Tuning a minibinder against a Nocardiaceae L,D-transpeptidase domain

The target, an L,D-transpeptidase catalytic domain-containing protein from Nocardiaceae: MIRNNRFRSWPARFGALLGIASAGVLLAAPAPAEPLFPGGPDIPGVPAIIPTSAPCAPEARACMRLSTNEAWLIDNGRVVFGPTPISHGMPGYETPPGVFDVDFKRPFHWSTMHHAPMRWAVFFNNDIAFHVGPVEHTSHGCVRMTEEGAHRFFEYLNVGDRVDVVR

The starting design, a helical minibinder of 84 residues: QSPLDEFAEEFREILEEGSEDAYEELLELVQDFKEEYPDNPMAMEFLEAAEMGLETAPDNLHEVFEQVEKMKDFIMERYEELNQ

The two are predicted to dock like this:
């Protein structure tokens, strides 16, 4: 008997894979197939894209996490930019967590409250905006971003887009 | 009339002309005022910020002007308080 025992100890790893060495790669994929984006359909025969690591709802267009000083841009749950470094409100002037919408945008804004120019400003909660500023220092509630981050947020976000602020 | 008011008036006039060269004209205006008032700290602070606005948003010059007007009022008030 057992030609099949000996034959099996030389695994299908070689029998099927030698005839379809490329197919063996498909069977040895490092992870199961997943949707191209969170909530998307599985596409047979296409390797899944790693799901977003952004900690926000798929409906959010901007996502920020206060505890890690990180922000992302999202399209239907897929991260399209980020993580990018941010800073936010100091104790006593906390940036509120919650769900917000972009109110307005201004590429150059003079803040009458803070008496300072704000570049690439995207307002989403009254006086609170994403804008260019030093990410190493806390603010009075606004979200400070690098030049690249603020510019990219400004270009991507439109009035009415959902902004999620998570702890 | 302060240099800041004079600059803002000329800025507005350039925008009202509607020239396709408005951005370049406004940058030249900034440089001309910097050369005219090189030892005026109020004017230099204002002009550096106006230049920042122009360079940041060359396609939104009317919006830049609105912000420049607000900034002018603040800077002038602050310098008046410091000189009292």
């Amino acid at each position: 008997m057992i030609r099949n025992n000996r034959f099996r100890s030389w695994p299908a790893r070689f029998g099927a894979l030698l005839g379809i060495a490329s197919a063996g790669v498909l069977l040895a994929a490092p992870a199961p197939a997943e949707p191209l984006f969170p909530g998307g359909p599985d596409i047979p025969g296409v390797p899944a894209i790693i799901p977003t690591s952004a900690p926000c709802a798929p409906e959010a267009r901007a996502c920020m996490r206060l505890s890690t000083n990180e922000a992302w841009l999202i399209d239907n749950g897929r991260v399209v930019f980020g993580p990018t470094p941010i800073s936010h409100g100091m104790p006593g002037y906390e940036t509120p967590p919650g769900v917000f919408d972009v109110d307005f945008k201004r590429p150059f804004h003079w803040s009458t409250m803070h008496h300072a120019p704000m570049r690439w400003a995207v307002f989403f909660n009254n006086d609170i905006a994403f804008h260019v500023g030093p990410v190493e220092h806390t603010s009075h509630g606004c979200v400070r971003m690098t030049e690249e981050g603020a510019h990219r947020f400004f270009e991507y976000l439109n009035v009415g887009d959902r902004v999620d602020v998570v702890r | 009339q302060s240099p800041l008011d004079e600059f803002a008036e000329e800025f507005r006039e350039i925008l009202e002309e509607g020239s396709e060269d408005a951005y370049e004209e406004l940058l030249e205006l900034v440089q001309d005022f910097k050369e005219e008032y090189p030892d005026n700290p109020m004017a230099m602070e204002f002009l550096e910020a106006a230049e920042m606005g122009l360079e940041t948003a060359p396609d939104n010059l009317h919006e830049v002007f609105e912000q420049v007007e607000k900034m002018k009022d603040f800077i002038m008030e602050r310098y008046e308080e410091l000189n009292q």

The site is the target's stretch from R106 to W120. Its strands present the aromatic F108 and W110, the histidines H109 and H115, the arginines R106 and R119, and S111 and P117, while P107, T112 and W120 lie in loops. The binder faces it with helix 3, helix 4 and the loop between them. Every structure and binding outcome here is a computer prediction, with no laboratory measurement behind it. Each candidate is compared with the parent, the best design up to that point.

What does A49->L do in the binder's helix 3? Prediction: the modelled interface improves. Alanine only grazes the target's F108, whereas leucine reaches W110 and P117, probably giving those rings a better nonpolar partner. The binder also shifts, bringing its M71 against F108 and taking its K70 off W110. This candidate becomes the parent.

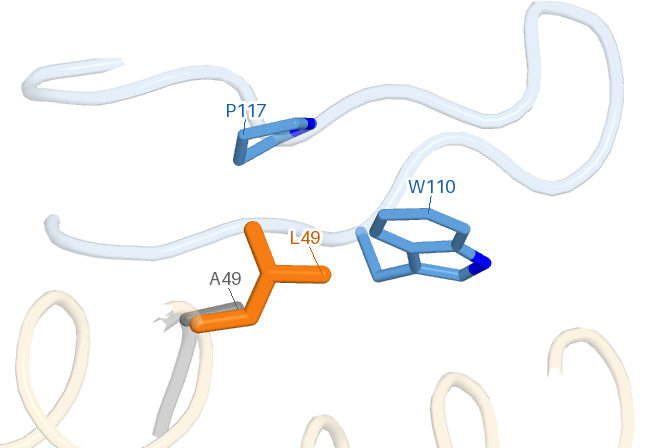
A49->L beside the target's W110 and P117, with the old side chain gray, the new one orange and target residues blue. In every panel, a dashed line is a polar contact in that particular model; the text counts only contacts that most of the models share.

How about F33->Y, in helix 2? Prediction: the modelled interaction is about the same. Neither ring makes lasting contact with the target, so the added hydroxyl seems to have nothing there to act on. The parent keeps F33.

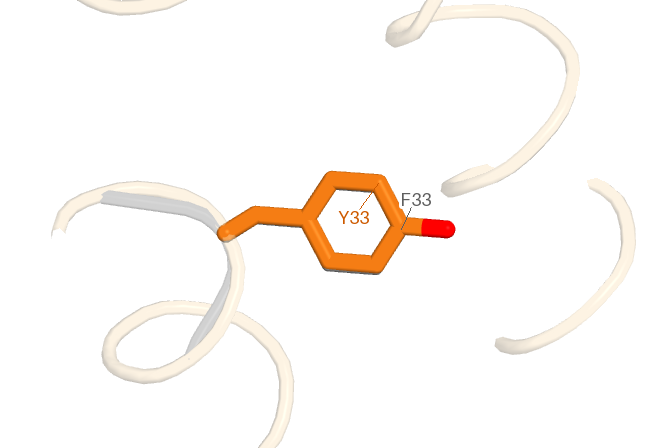
F33->Y, with the old binder laid onto the new pose and no target residue near enough to draw.

What happens with Q67->K, in helix 4? Prediction: the modelled interface deteriorates sharply. The parent's glutamine lies against the target's R106, F108 and H109 and hydrogen bonds to the backbone of W110. With lysine, the binder has no reliable placement. Losing the amide and adding a positive charge near R106 could both contribute, and Q67 stays.

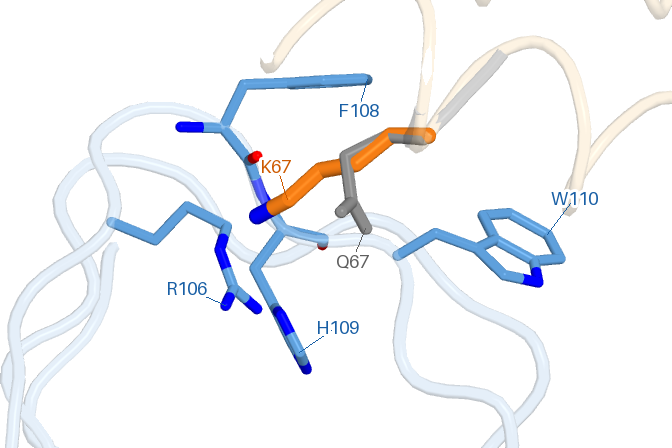
Q67->K laid onto the parent's pose, with the target's R106, F108, H109 and W110.

And Q67->R? Prediction: this candidate is expected to bind far more weakly, and is set aside. Its docking is too uncertain to read contacts from. Arginine can donate hydrogen bonds, but it is longer than glutamine and positively charged, so it may be unable to reproduce the link to the target's backbone.

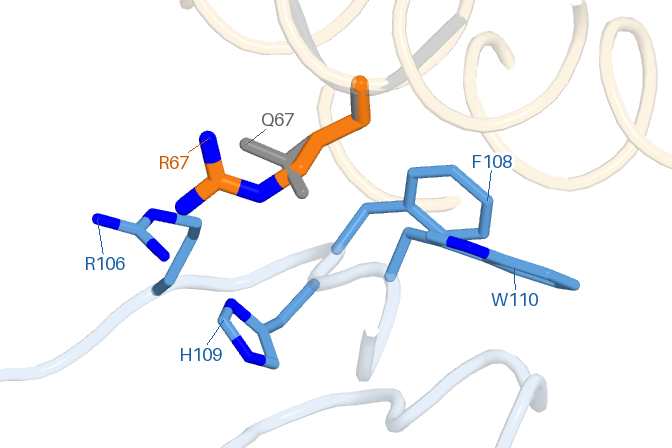
Q67->R laid onto the parent's pose, alongside the target's R106, F108, H109 and W110.

What does T56->E do in helix 3? Prediction: the modelled interaction gets much weaker. In this parent, threonine rests against the target's R119 and W120 and hydrogen bonds to R119. Glutamate could in principle form a salt bridge with that arginine, yet no convincing complex emerges. The spot may suit a shorter, neutral side chain, and T56 is kept.

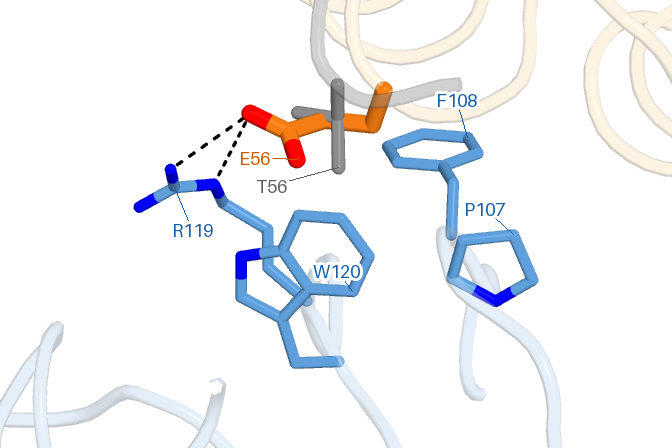
T56->E near the target's P107, F108, R119 and W120.

How does Q67->L fare? Prediction: the swap is expected to hurt badly, and is dropped. The binder's position again becomes uncertain. Leucine brings no charge, so repulsion from the target's R106 cannot explain every result here. What lysine, arginine and leucine all lack is glutamine's amide, which points to its hydrogen bond with the W110 backbone as the likely requirement.

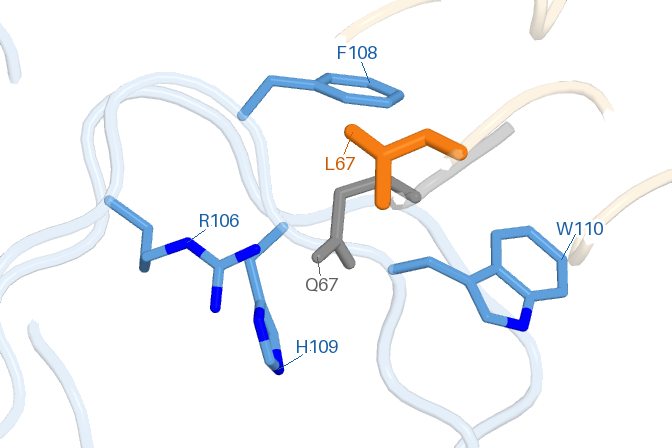
Q67->L with the target's R106, F108, H109 and W110.

What about G53->A, in helix 3? Prediction: the modelled interface is essentially no better or worse. Glycine just brushes the target's F108, while alanine's methyl sits against it, and the binder shifts so that its T56 meets F108 too. The extra contact brings no clear gain, so the parent keeps G53.

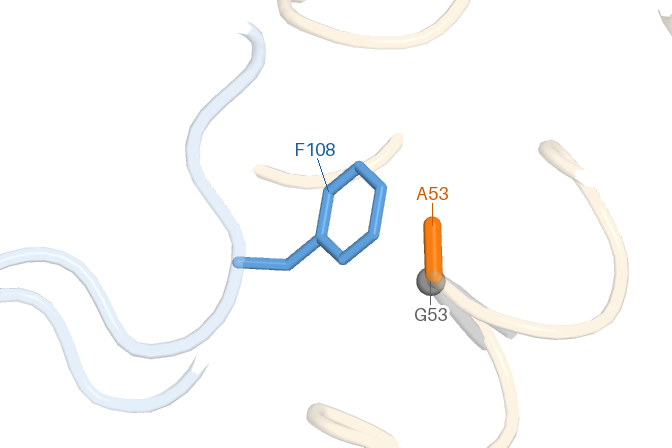
G53->A next to the target's F108.

What follows from M52->Y, one residue earlier? Prediction: the candidate is predicted to bind much more weakly. Methionine spans the target's F108, P117 and R119, and with tyrosine there is no trustworthy binding arrangement. A flexible chain can probably follow this uneven surface in a way that a broad, rigid ring cannot. M52 remains.

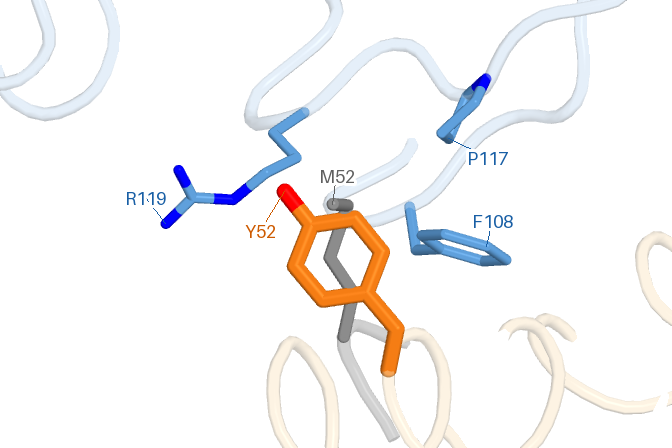
M52->Y among the target's F108, P117 and R119.

What does L49->G do? Prediction: the modelled interface deteriorates markedly. Leucine's packing against the target's W110 and P117 gives way to a faint touch on F108. The binder's K70 returns to W110 and its M71 leaves F108, much as in the starting design. Both alanine and glycine trail leucine, suggesting that nonpolar reach matters here, and glycine may also loosen the helix. L49 stays.

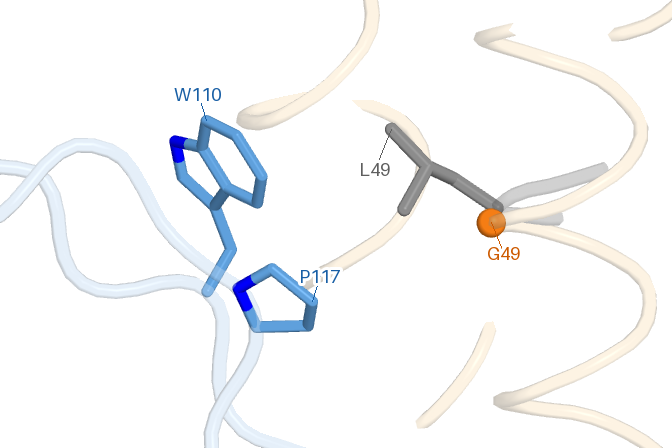
L49->G beside the target's W110 and P117.

And G53->L? Prediction: the modelled interaction gets far weaker, so glycine is retained. No dependable pose is found. Since alanine is tolerated, the gap between this position and the target's F108 probably has room for a methyl group but not for leucine.

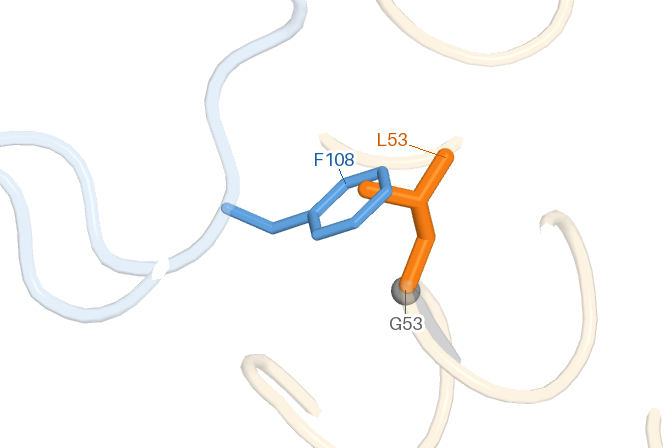
G53->L laid onto the parent's pose, next to the target's F108.

What happens with F74->V, in helix 4? Prediction: the swap is expected to hurt a great deal. Phenylalanine lies against the target's W110 and H115, and with valine the binder has no well-defined placement. Valine plausibly gives up much of the ring's contact area while offering no other interaction. It is not carried forward.

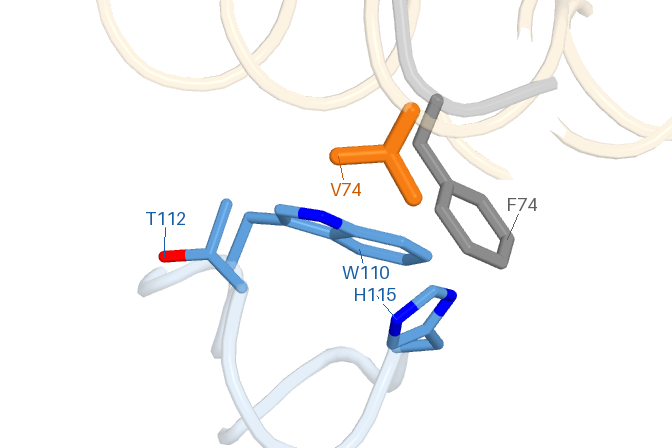
F74->V near the target's W110, T112 and H115.

How about F74->T? Prediction: the modelled interaction gets stronger. Threonine still contacts the target's W110 and H115 and adds a hydrogen bond to W110, although the binder's M71 loses touch with F108. Threonine is nearly valine's shape, with a hydroxyl replacing a methyl, so the polar group is the likely difference between them. This is the new parent, carrying L49 and T74.

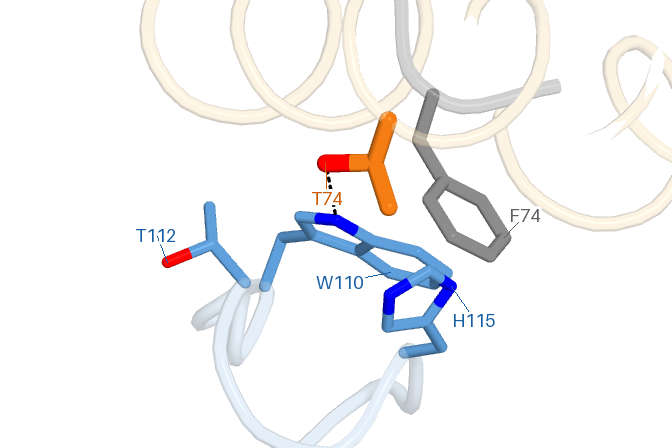
F74->T near the target's W110, T112 and H115.

What does T74->D do at the same position? Prediction: the candidate is predicted to bind more tightly. Aspartate keeps both the packing and the hydrogen bond with the target's W110, and its contact with H115 becomes a hydrogen bond. Both target rings have NH groups to donate, and a short carboxylate appears well placed to accept from them together. The parent now carries L49 and D74.

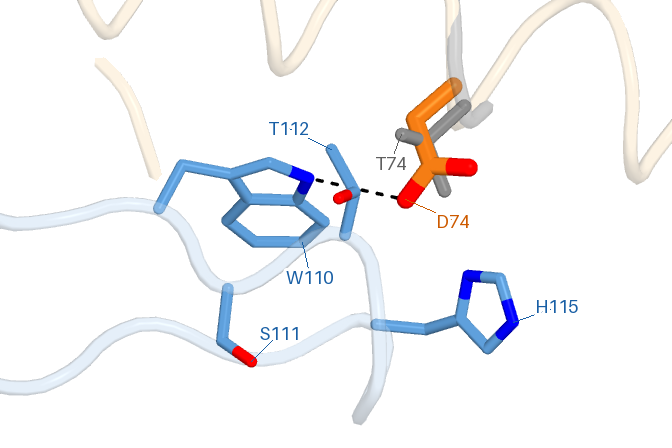
T74->D with the target's W110, S111, T112 and H115.

What comes of T56->N, back in helix 3? Prediction: the modelled interface deteriorates. Like threonine in this parent, asparagine rests on the target's R119 and W120. It adds hydrogen bonds to R119 and the P107 backbone, and the binder's K70 gains one to the W110 backbone. These contacts do not explain the decline, a reminder that more hydrogen bonds need not mean a better design. T56 stays.

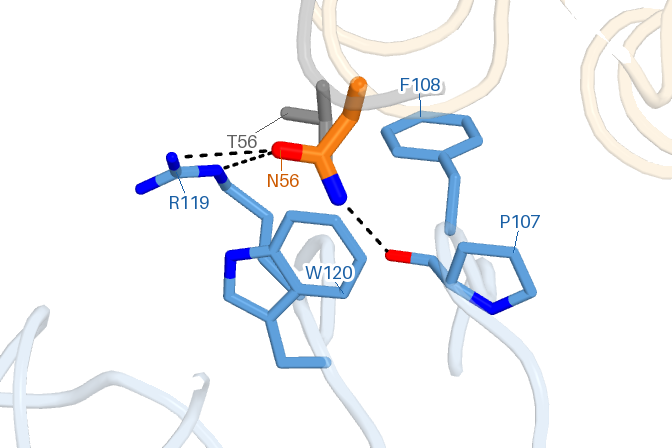
T56->N near the target's P107, F108, R119 and W120.

How does M71->F fare in helix 4? Prediction: the swap is expected to hurt, and is not kept. Methionine contacts the target's W110, and phenylalanine reaches F108 as well. The wider contact does not account for the loss, though a stiff ring may fit less comfortably than a flexible chain.

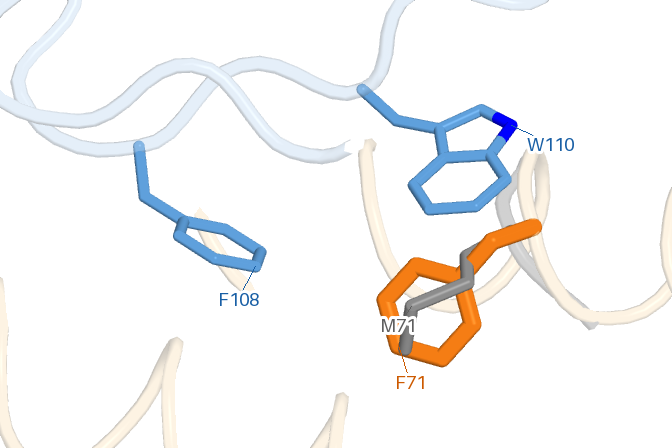
M71->F beside the target's F108 and W110.

And M71->Y? Prediction: the modelled interaction gets much weaker. Tyrosine still lies against the target's W110, but the binder shifts, bringing its L49 onto F108. Both aromatic swaps trail methionine, which suggests limited room for a ring and perhaps less still for its hydroxyl. The parent keeps M71.

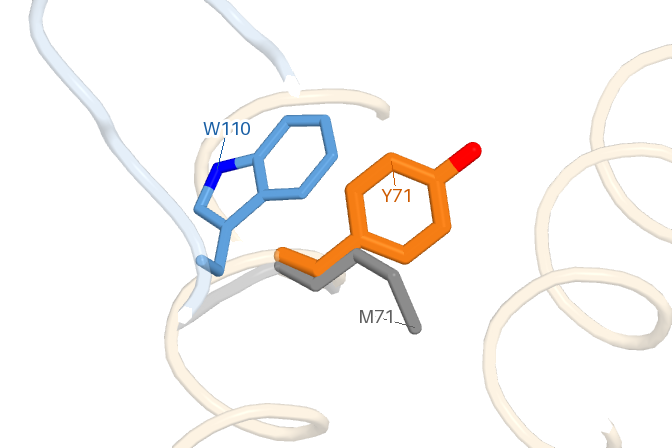
M71->Y beside the target's W110, with the old binder laid onto the new pose.

What does D74->E do? Prediction: the modelled interface deteriorates severely. Glutamate still hydrogen bonds to the target's W110, but no longer packs against it, and it trades the H115 bond for a hydrogen bond and packing with T112. The binder's K70 gains packing and a backbone hydrogen bond with W110, and its M71 meets F108, without making up the loss. The charge is unchanged, so the extra methylene probably carries the carboxylate past the spot between W110 and H115. D74 stays.

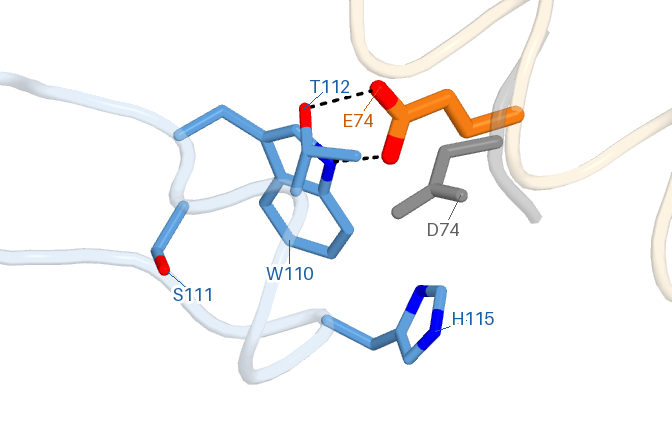
D74->E with the target's W110, S111, T112 and H115.

The best design overall is A49->L + F74->D, with position 74 reached by way of threonine. Its modelled interface is confidently placed and far better than that of the starting design.

Its sequence: QSPLDEFAEEFREILEEGSEDAYEELLELVQDFKEEYPDNPMAMEFLELAEMGLETAPDNLHEVFEQVEKMKDDIMERYEELNQ

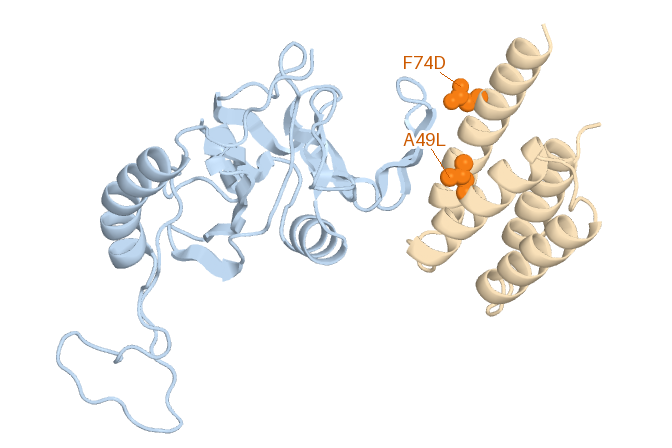
The whole final complex, with the target pale blue, the binder pale orange and the side chains that differ from the start as orange spheres.

For this target, the predictions favor a nonpolar patch over F108, W110 and P117, flanked by well-placed polar groups. On the binder, the patch takes leucine at 49 against W110 and P117, methionine at 52 across F108, P117 and R119, and methionine at 71 against W110. Glutamine at 67 hydrogen bonds to the target's W110 backbone, and aspartate at 74 bridges W110 and H115, with threonine the runner-up. Position 53 does best kept small, as glycine or alanine, and threonine is preferred at 56, against R119 and W120. The binder's A57 and N60 cover the target's P107, and its K70 sits near the like-charged R106, but none of these is varied, so their importance is unknown.

The predictions argue against shrinking binder position 49, placing aromatic rings at 52 or 71, crowding 53 with leucine, putting glutamate or asparagine at 56, and exchanging the amide at 67 for a positive charge or for leucine. At 74 they disfavor both valine, which is small but cannot hydrogen bond through its side chain, and glutamate, which has aspartate's charge but appears to reach too far.